# Mutating an antibody Fv against a bacterial zinc-binding protein

The target is a zinc-binding protein from bacteria: MKKVIVLPCSGIGKPAGEIGRQAAYTLADQLRPEQCVRICLARLMIDEPDSVSLVRDNLVITLDGCPEDCARKNVERIKNKVNHAFHVTDFMNQFPELKPEGILNLGEDGSHLATRLAEHLAAEVDRLTGEGA

The starting Fv, numbered sequentially along each chain: VH: DVQLQESGPSLVKPSQTLSLTCSVTGDSRSIVGWSWIRKFPGNRLEYMGYVDLSGDTYYNPSLKSRISITRDTSKNQYYLDLNSVTTEDTATYYCANRALSYWGQGTLVTVSA VL: DIVLTQSPATLSVTPGNSVSLSCRASQSIRNFLHWYQQKSHESPRLLIKYASQSVSGIPSRFSGSGSGTDFTLSINSVETEDFGMYFCQQAFNYPLTFGGGTKLEIK

Predicted complex (target, then binder):
Amino acid sequence: MKKVIVLPCSGIGKPAGEIGRQAAYTLADQLRPEQCVRICLARLMIDEPDSVSLVRDNLVITLDGCPEDCARKNVERIKNKVNHAFHVTDFMNQFPELKPEGILNLGEDGSHLATRLAEHLAAEVDRLTGEGA
Amino acid sequence: DVQLQESGPSLVKPSQTLSLTCSVTGDSRSIVGWSWIRKFPGNRLEYMGYVDLSGDTYYNPSLKSRISITRDTSKNQYYLDLNSVTTEDTATYYCANRALSYWGQGTLVTVSA
Amino acid sequence: DIVLTQSPATLSVTPGNSVSLSCRASQSIRNFLHWYQQKSHESPRLLIKYASQSVSGIPSRFSGSGSGTDFTLSINSVETEDFGMYFCQQAFNYPLTFGGGTKLEIK
């Protein structure tokens, strides 16, 4: 079974960043615990050897909370290919009725967005690994 | 074909640290994290925590001040340290993958004066 | 912590008959419920994942159903090798928790 690295951007001060982070936790902890490993963008930015090796050697999904694409760009510094780069705000725009309450506490709607994003990512993991075909 | 095997002392004195090793053999490419679980006399199972390939950890709050789970990926070995044990820590200790789909054989640890 | 309550605590059955084992969660866990078998002096063996999904290498007489708070493990035509302990485990929230077990024994 191929490993998938899930790299959320640390998006300080933005609900989209927290939604991406919670989605990465839900994906790795509940939905695909045999395949998915979260890594921390900050560890990748300082070239921590384990984080660099995981990104280099495995399939990678990035979750960016804003258009600066910090997670994607940091993976691209290490290798040519990010297997899928997500913009969390693009996903949120598909559910305009769900409004996150805040950053530290997303509220019920924000948590729903994170859960829905995690489910979408699980399907993408299946596509990338050929499990769901 | 992945095998997980626990090793360590079978007898530990109260107030000491219980230290166990999980050794992983076979094709470990499918393993993304390692969990520790224990089974008390009377068949109660307790999830203790995990460490993953990135070094991230989770510890059960019931154990948080006493537990440490660490890894040495170069040796394919994963470690449990449980500090300040009492007789209530007597249990069979298992290592498993993060999803709990592969389990070791278990090792009985008795805490006794 | 999410509490899982298994019933009955002990279930006596004649080989060839079918049985159902119950697991009830203290809150909704959707389908994040797994079933394990543990025979004497062995480690737990995963039987059913995500409430109803089959696991490779497990006999088809084992099946699971339920969602939310009420879950059932069914064993059609129990065989002598099936006797032992059965545990449910939730994977909805950490800490992961287990039910107290059902002992399946020969009648």
């Amino acid at each position: 079974m191929k490993k998938v690295i899930v790299l959320p951007c640390s998006g300080i001060g933005k609900p989209a960043g927290e939604i991406g982070r919670q989605a990465a936790y839900t994906l790795a902890d509940q939905l695909r615990p045999e395949q998915c490993v979260r890594i921390c963008l900050a560890r990748l930015m300082i070239d921590e050897p384990d984080s660099v090796s995981l990104v280099r050697d495995n399939l990678v999904i990035t979750l960016d909370g804003c258009p600066e694409d910090c997670a994607r760009k940091n993976v691209e510094r290490i290798k040519n290919k990010v297997n899928h780069a997500f913009h969390v705000t693009d996903f949120m725009n598909q559910f305009p009725e769900l409004k996150p309450e805040g950053i530290l506490n997303l509220g019920e709607d924000g948590s729903h967005l994170a859960t829905r994003l995690a489910e979408h990512l699980a399907a993408e993991v299946d596509r990338l690994t050929g499990e769901g075909a | 074909d992945v095998q997980l095997q626990e090793s360590g002392p079978s007898l530990v004195k109260p107030s000491q640290t219980l230290s166990l090793t999980c050794s992983v053999t076979g094709d470990s490419r499918s393993i993304v994290g390692w969990s520790w679980i224990r089974k008390f006399p009377g068949n109660r199972l307790e999830y203790m925590g995990y460490v993953d390939l990135s070094g991230d950890t989770y510890y059960n709050p019931s154990l948080k001040s006493r537990i440490s789970i660490t890894r040495d990926t170069s040796k394919n070995q994963y470690y449990l340290d449980l500090n300040s044990v009492t007789t209530e820590d007597t249990a069979t200790y298992y290592c498993a993958n993060r999803a709990l789909s592969y389990w070791g054989q278990g090792t009985l640890v008795t805490v006794s004066a | 912590d999410i509490v899982l309550t298994q019933s009955p605590a002990t279930l006596s059955v004649t080989p060839g008959n079918s049985v159902s084992l119950s697991c009830r969660a203290s809150q909704s866990i959707r389908n994040f419920l797994h079933w394990y078998q543990q025979k004497s002096h062995e480690s737990p063996r995963l039987l059913i994942k995500y409430a109803s999904q089959s696991v490779s290498g497990i006999p088809s007489r084992f099946s699971g159903s339920g969602s939310g708070t009420d879950f059932t493990l069914s064993i059609n035509s129990v065989e002598t090798e099936d006797f032992g302990m059965y545990f449910c485990q939730q994977a909805f929230n950490y800490p992961l928790t287990f039910g107290g077990g059902t002992k399946l024994e020969i009648k």

All structures and outcomes here are computed predictions of interface quality, and none has been checked by experiment.

## Trial 1: heavy-chain S28Q/D56E/R98S

Heavy-chain S28Q/D56E/R98S ranks far worse than the start and yields no reliable pose. Ser28 only grazes target Lys3, whereas Asp56 and Arg98 form salt bridges with target Arg38 and Asp29, respectively. Removing one bridge and lengthening the acid in the other may be responsible, but the effects cannot be separated. The start remains the working design.

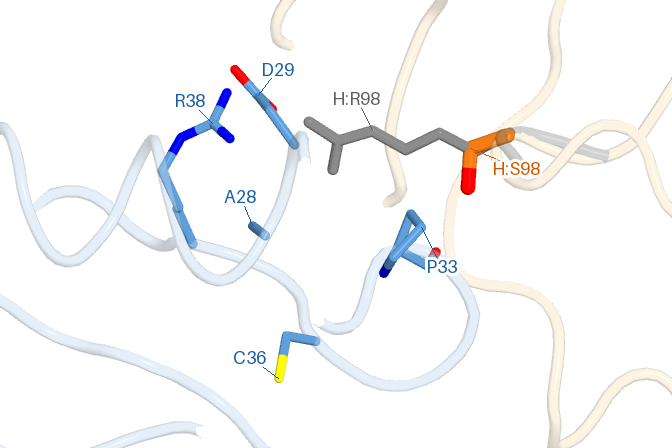
Heavy-chain R98S laid onto the earlier pose near target Ala28, Asp29 and Arg38, with the old side chain gray, the new one orange and target residues blue. These views use one predicted model apiece and draw its polar contacts as dashes; the discussion ignores those that don't recur across predictions.

## Trial 2: heavy-chain S54A

Heavy-chain S54A gives a predicted gain and is carried forward. Ser54 hydrogen-bonds to the backbone of target Arg38 and, through its own backbone, to target Arg43. Alanine keeps only the second bond. Perhaps the hydroxyl's bond does not repay the cost of shedding its water.

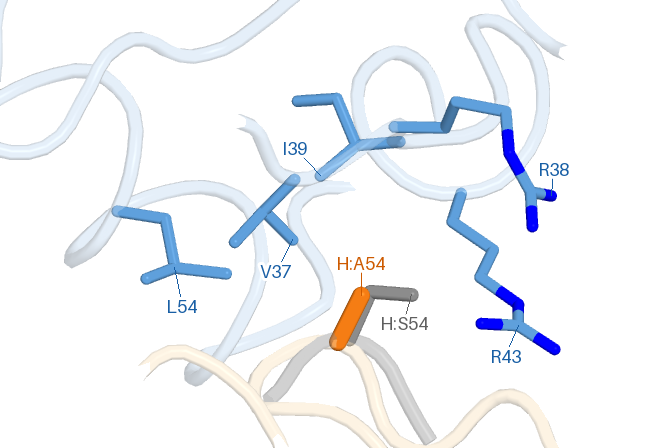
Heavy-chain S54A beside target Val37, Arg38 and Arg43.

## Trial 3: heavy-chain L53F

With heavy-chain L53F, the modelled interface deteriorates sharply. Leu53 nestles against target Lys3, Val37 and Leu54, while the phenylalanine variant cannot be placed with confidence. A rigid, larger ring may not fit this patch, and leucine stays.

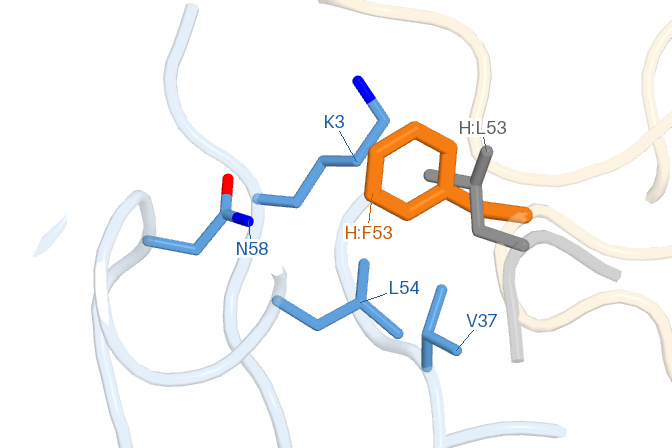
Heavy-chain L53F among target Lys3, Val37 and Leu54.

## Trial 4: heavy-chain D56R

Heavy-chain D56R brings a large predicted loss and is dropped. In the working design, Asp56 pairs with target Arg38 and Arg43. Reversing its charge probably turns attraction into repulsion, and no dependable pose remains.

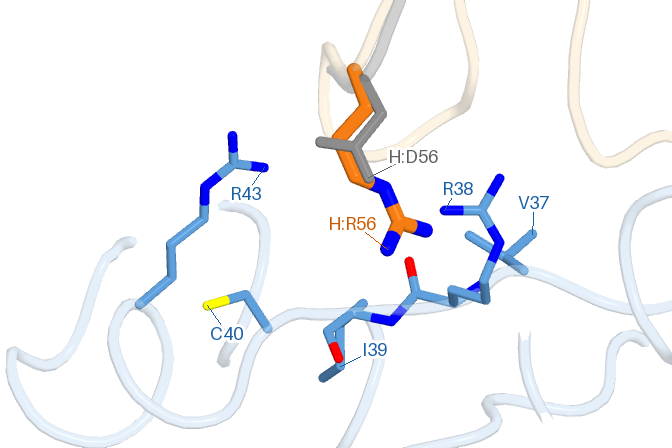
Heavy-chain D56R overlaid on the earlier pose near target Arg38 and Arg43.

## Trial 5: light-chain Y50V

Light-chain Y50V ranks worse, so tyrosine stays. Tyr50 hydrogen-bonds to the backbone of target Gln30 and Leu31. Valine, short and without a hydroxyl, makes no lasting contact, which likely explains the loss.

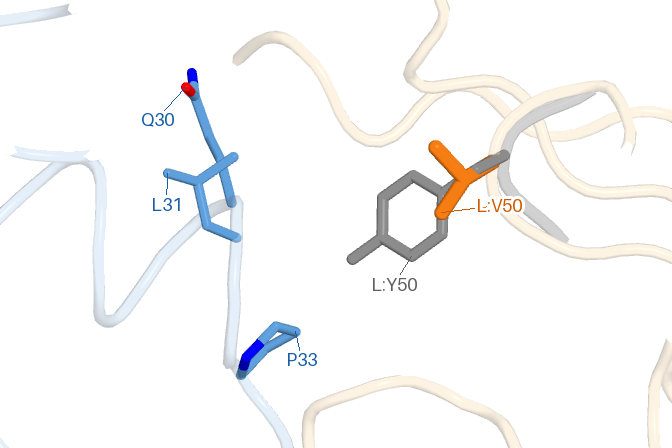
Light-chain Y50V near target Gln30, Leu31 and Pro33.

## Trial 6: heavy-chain S30R/I31F, light-chain F32I

The modelled interface improves with heavy-chain S30R/I31F and light-chain F32I, and all three enter the working design. Heavy-chain Arg30 brushes target Met1 and Lys3 as well as Glu34, which serine already grazes. Heavy-chain Phe31, like isoleucine, just reaches target Lys3. Light-chain Ile32 keeps the packing against target Gln30 but gives up Leu31.

Elsewhere, heavy-chain Asp52 replaces Val32 and Leu53 against target Val37, and heavy-chain Arg98 loses packing with target Asp29 while retaining the salt bridge. These contacts do not clearly explain the gain, and no single mutation can be credited.

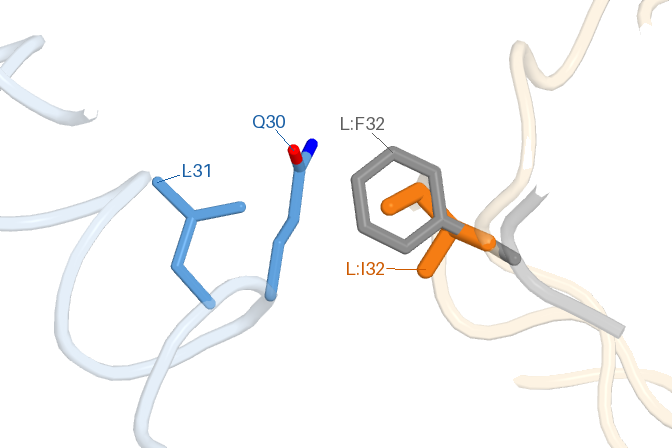
Light-chain F32I beside target Gln30 and Leu31.

## Trial 7: heavy-chain F31I/S101F, light-chain R30S

Heavy-chain F31I/S101F with light-chain R30S ranks about level and is not adopted. Heavy-chain position 31 still grazes target Lys3, and Phe101 trades serine's hydrogen bond to target Glu34 for packing. Light-chain Ser30 loses arginine's faint contacts.

Target Val37 returns from heavy-chain Asp52 to Val32 and Leu53. Heavy-chain Arg98 gains a bond to the target Ala28 backbone, while heavy-chain Ala99 loses packing against target Glu34. These changes may cancel out.

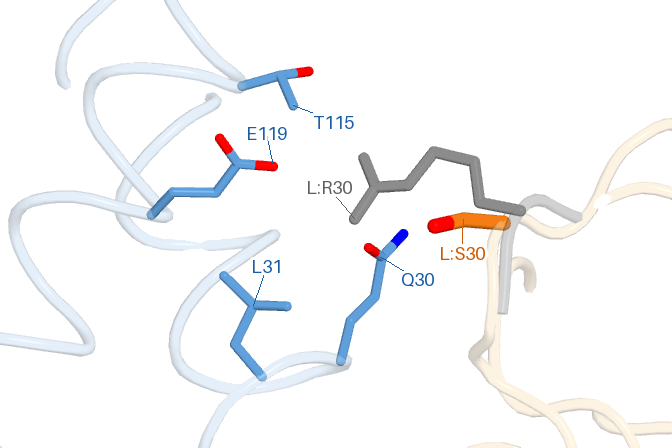
Light-chain R30S near target Gln30, Leu31, Thr115 and Glu119.

## Trial 8: heavy-chain N97Y/S101R, light-chain F92L

A large predicted loss follows heavy-chain N97Y/S101R with light-chain F92L, and the set is discarded. Beforehand, heavy-chain Asn97 skims target Glu34, Ser101 hydrogen-bonds to it, and the light-chain Phe92 backbone bonds to target Gln30. Two bulky replacements may crowd Glu34 despite arginine's complementary charge, though there is no trustworthy pose to confirm this.

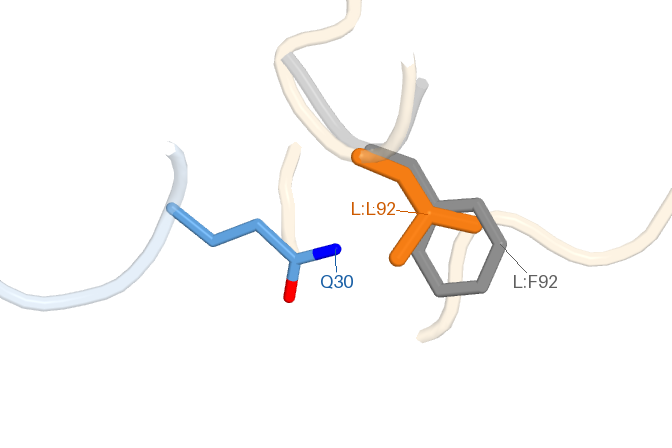
Light-chain F92L laid onto the earlier pose beside target Gln30.

## Trial 9: heavy-chain D52E/R98L, light-chain Y94R

Heavy-chain D52E/R98L with light-chain Y94R ranks far worse and is dropped. In the working design, heavy-chain Asp52 rests on target Val37, while heavy-chain Arg98 and light-chain Tyr94 meet target Asp29. The variant's placement is uncertain. Leucine cannot replace the Arg98 salt bridge, a plausible cause that is not isolated here.

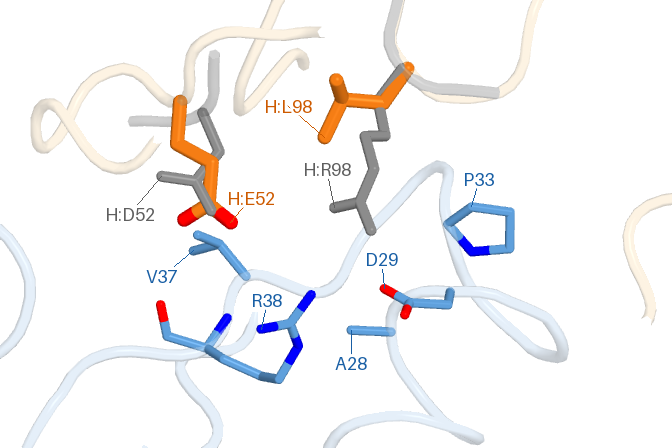
Heavy-chain D52E/R98L overlaid on the earlier pose near target Asp29, Val37 and Arg38.

## Trial 10: heavy-chain A99I/S101T, light-chain F92L

The modelled interface deteriorates badly with heavy-chain A99I/S101T and light-chain F92L, so none is kept. Heavy-chain Ala99 lies against target Pro33 and Glu34, and Ser101 bonds to that glutamate. Branched replacements may fit poorly there, but no convincing pose emerges. Light-chain F92L, shared with trial 8, is also a suspect.

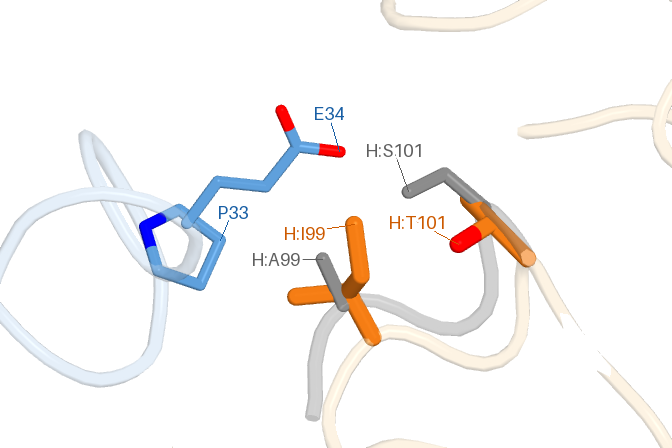
Heavy-chain A99I/S101T beside target Pro33 and Glu34.

## Trial 11: heavy-chain L53Y/D56N, light-chain Y50H

Heavy-chain L53Y/D56N with light-chain Y50H produces a large predicted loss and is set aside. Heavy-chain Tyr53 adds target Val37 to leucine's contacts, but Asn56 exchanges the salt bridge with target Arg43 for a bond to the Arg38 backbone. Light-chain His50 loses tyrosine's hydrogen bonds and merely brushes target Leu31.

The pose shifts, breaking the contacts of heavy-chain Asp52, Ala54 and Arg71 with target Val37, Arg43 and Asp50, respectively. The lost polar interactions probably outweigh the new packing.

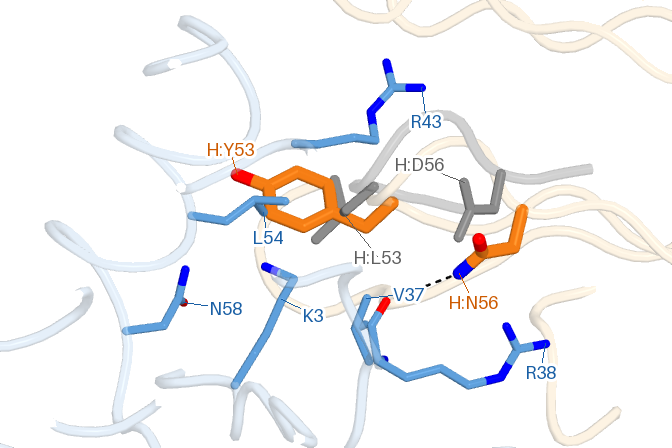
Heavy-chain L53Y/D56N among target Lys3, Val37, Arg38, Arg43 and Leu54.

## Trial 12: heavy-chain A54S, light-chain R30S/I32L

Combining heavy-chain A54S with light-chain R30S/I32L ranks far worse, and the working design stands. Heavy-chain Ser54 regains its bond to the target Arg38 backbone, and heavy-chain Asp56 and Arg98 gain polar contacts too. Light-chain Ser30 loses touch with the target, Leu32 still meets target Gln30, and light-chain Tyr50 loses its bond to that residue's backbone. The direction agrees with trial 2, but the contacts do not explain the size of the loss.

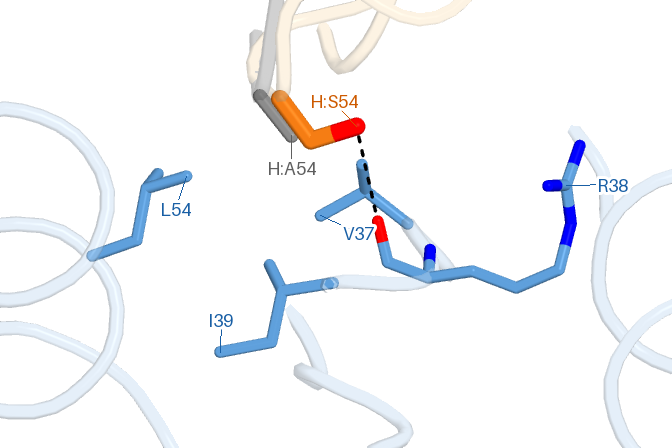
Heavy-chain A54S near target Val37, Arg38 and Ile39.

## Trial 13: heavy-chain Y50T/R98K, light-chain Y50S

Heavy-chain Y50T/R98K with light-chain Y50S causes a steep predicted loss and is rejected. Heavy-chain Lys98 preserves the salt bridge to target Asp29 and bonds to the Ala28 backbone. Neither tyrosine replacement holds a contact, so the heavy-chain bond to target Arg38 and the light-chain bonds to target Gln30 and Leu31 disappear. Their absence seems the likelier cause, consistent with trial 5.

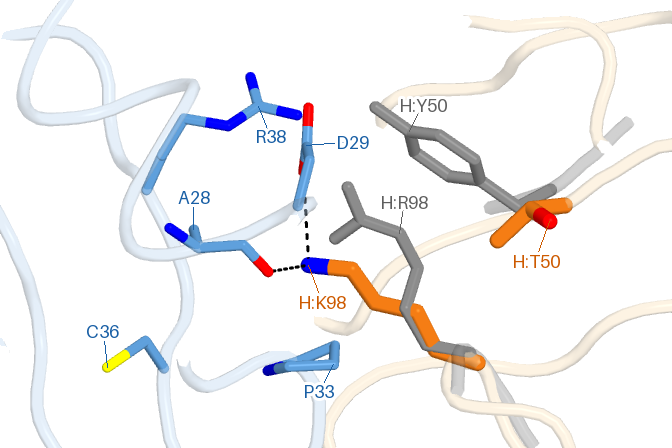
Heavy-chain Y50T/R98K near target Ala28, Asp29 and Arg38.

## Trial 14: heavy-chain R30Y

Heavy-chain R30Y ranks worse, and arginine stays. Tyrosine lies against target Met1 and Lys2, replacing glancing contacts with Met1, Lys3 and Glu34. A positive charge near target Glu34 may be worth more than packing at the chain's tip.

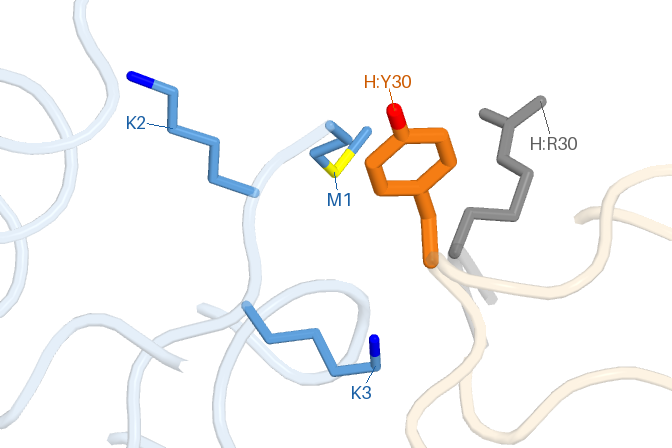
Heavy-chain R30Y beside target Met1, Lys2 and Lys3.

## Trial 15: heavy-chain R29Q

Heavy-chain R29Q yields a predicted gain and joins the working design. Both residues bond to target Lys3 through their backbone, so the contacts alone offer no explanation. Removing a positive charge near the lysine may ease repulsion.

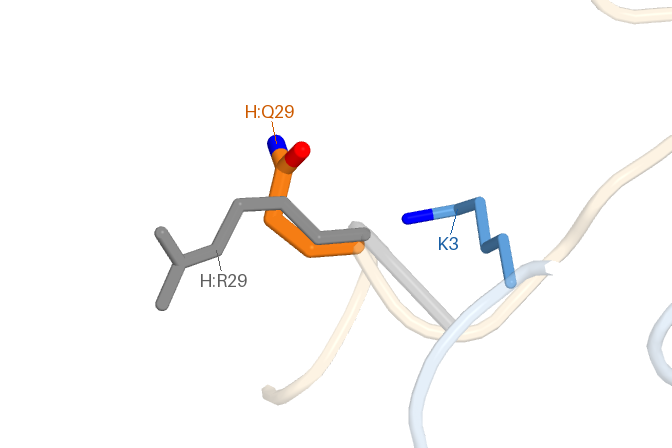
Heavy-chain R29Q beside target Lys3.

## Trial 16: light-chain N93S

Light-chain N93S leaves the ranking essentially unchanged and is not kept. Neither residue engages the target consistently. Light-chain Ile32 picks up packing against target Gln30, without evident benefit.

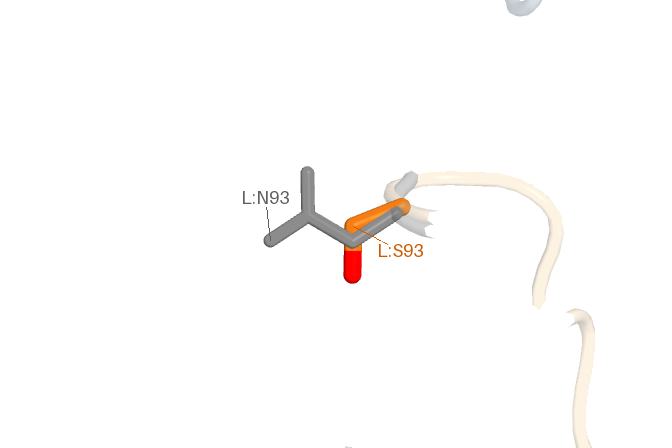
Light-chain N93S, with no target residue close enough to draw.

## The final design and what the predictions favor

The best design carries heavy-chain R29Q/S30R/I31F/S54A and light-chain F32I. It ranks far better than the start, with a confidently predicted interface.

Its sequence: VH: DVQLQESGPSLVKPSQTLSLTCSVTGDSQRFVGWSWIRKFPGNRLEYMGYVDLAGDTYYNPSLKSRISITRDTSKNQYYLDLNSVTTEDTATYYCANRALSYWGQGTLVTVSA VL: DIVLTQSPATLSVTPGNSVSLSCRASQSIRNILHWYQQKSHESPRLLIKYASQSVSGIPSRFSGSGSGTDFTLSINSVETEDFGMYFCQQAFNYPLTFGGGTKLEIK

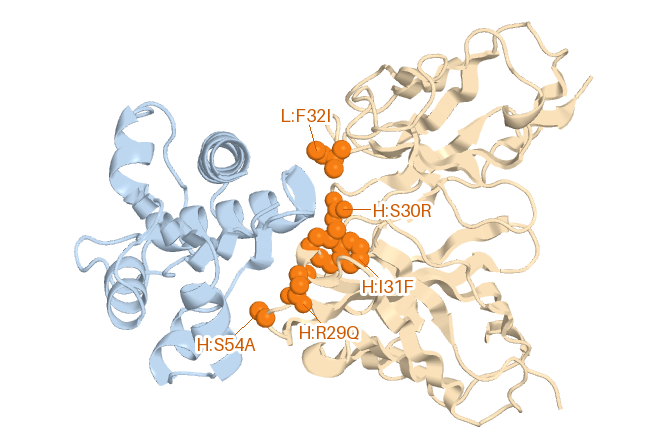
The final complex, with the target pale blue, the binder pale orange and side chains that differ from the start as orange spheres.

The predictions favor complementary charges: an acid at heavy-chain 56 facing target Arg38 and Arg43, and probably a base at heavy-chain 98 for target Asp29. Heavy-chain Arg71 and light-chain Arg30 also bridge to target Asp50 and Glu119, though neither is tested alone. Tyrosine is favored at light-chain 50, reaching the backbone of target Gln30 and Leu31, and less certainly at heavy-chain 50, reaching target Arg38.

Elsewhere on the heavy chain, single mutations favor glutamine over arginine at 29, arginine over tyrosine at 30, leucine over phenylalanine at 53 and alanine over serine at 54. Combined trials tentatively support keeping light-chain Phe92, and a small heavy-chain Ala99 against target Pro33 and Glu34.

The predictions argue against positive charge at heavy-chain 56, aromatic rings at heavy-chain 53 and short replacements for light-chain Tyr50. An extra hydrogen bond or packing contact does not by itself bring a predicted gain.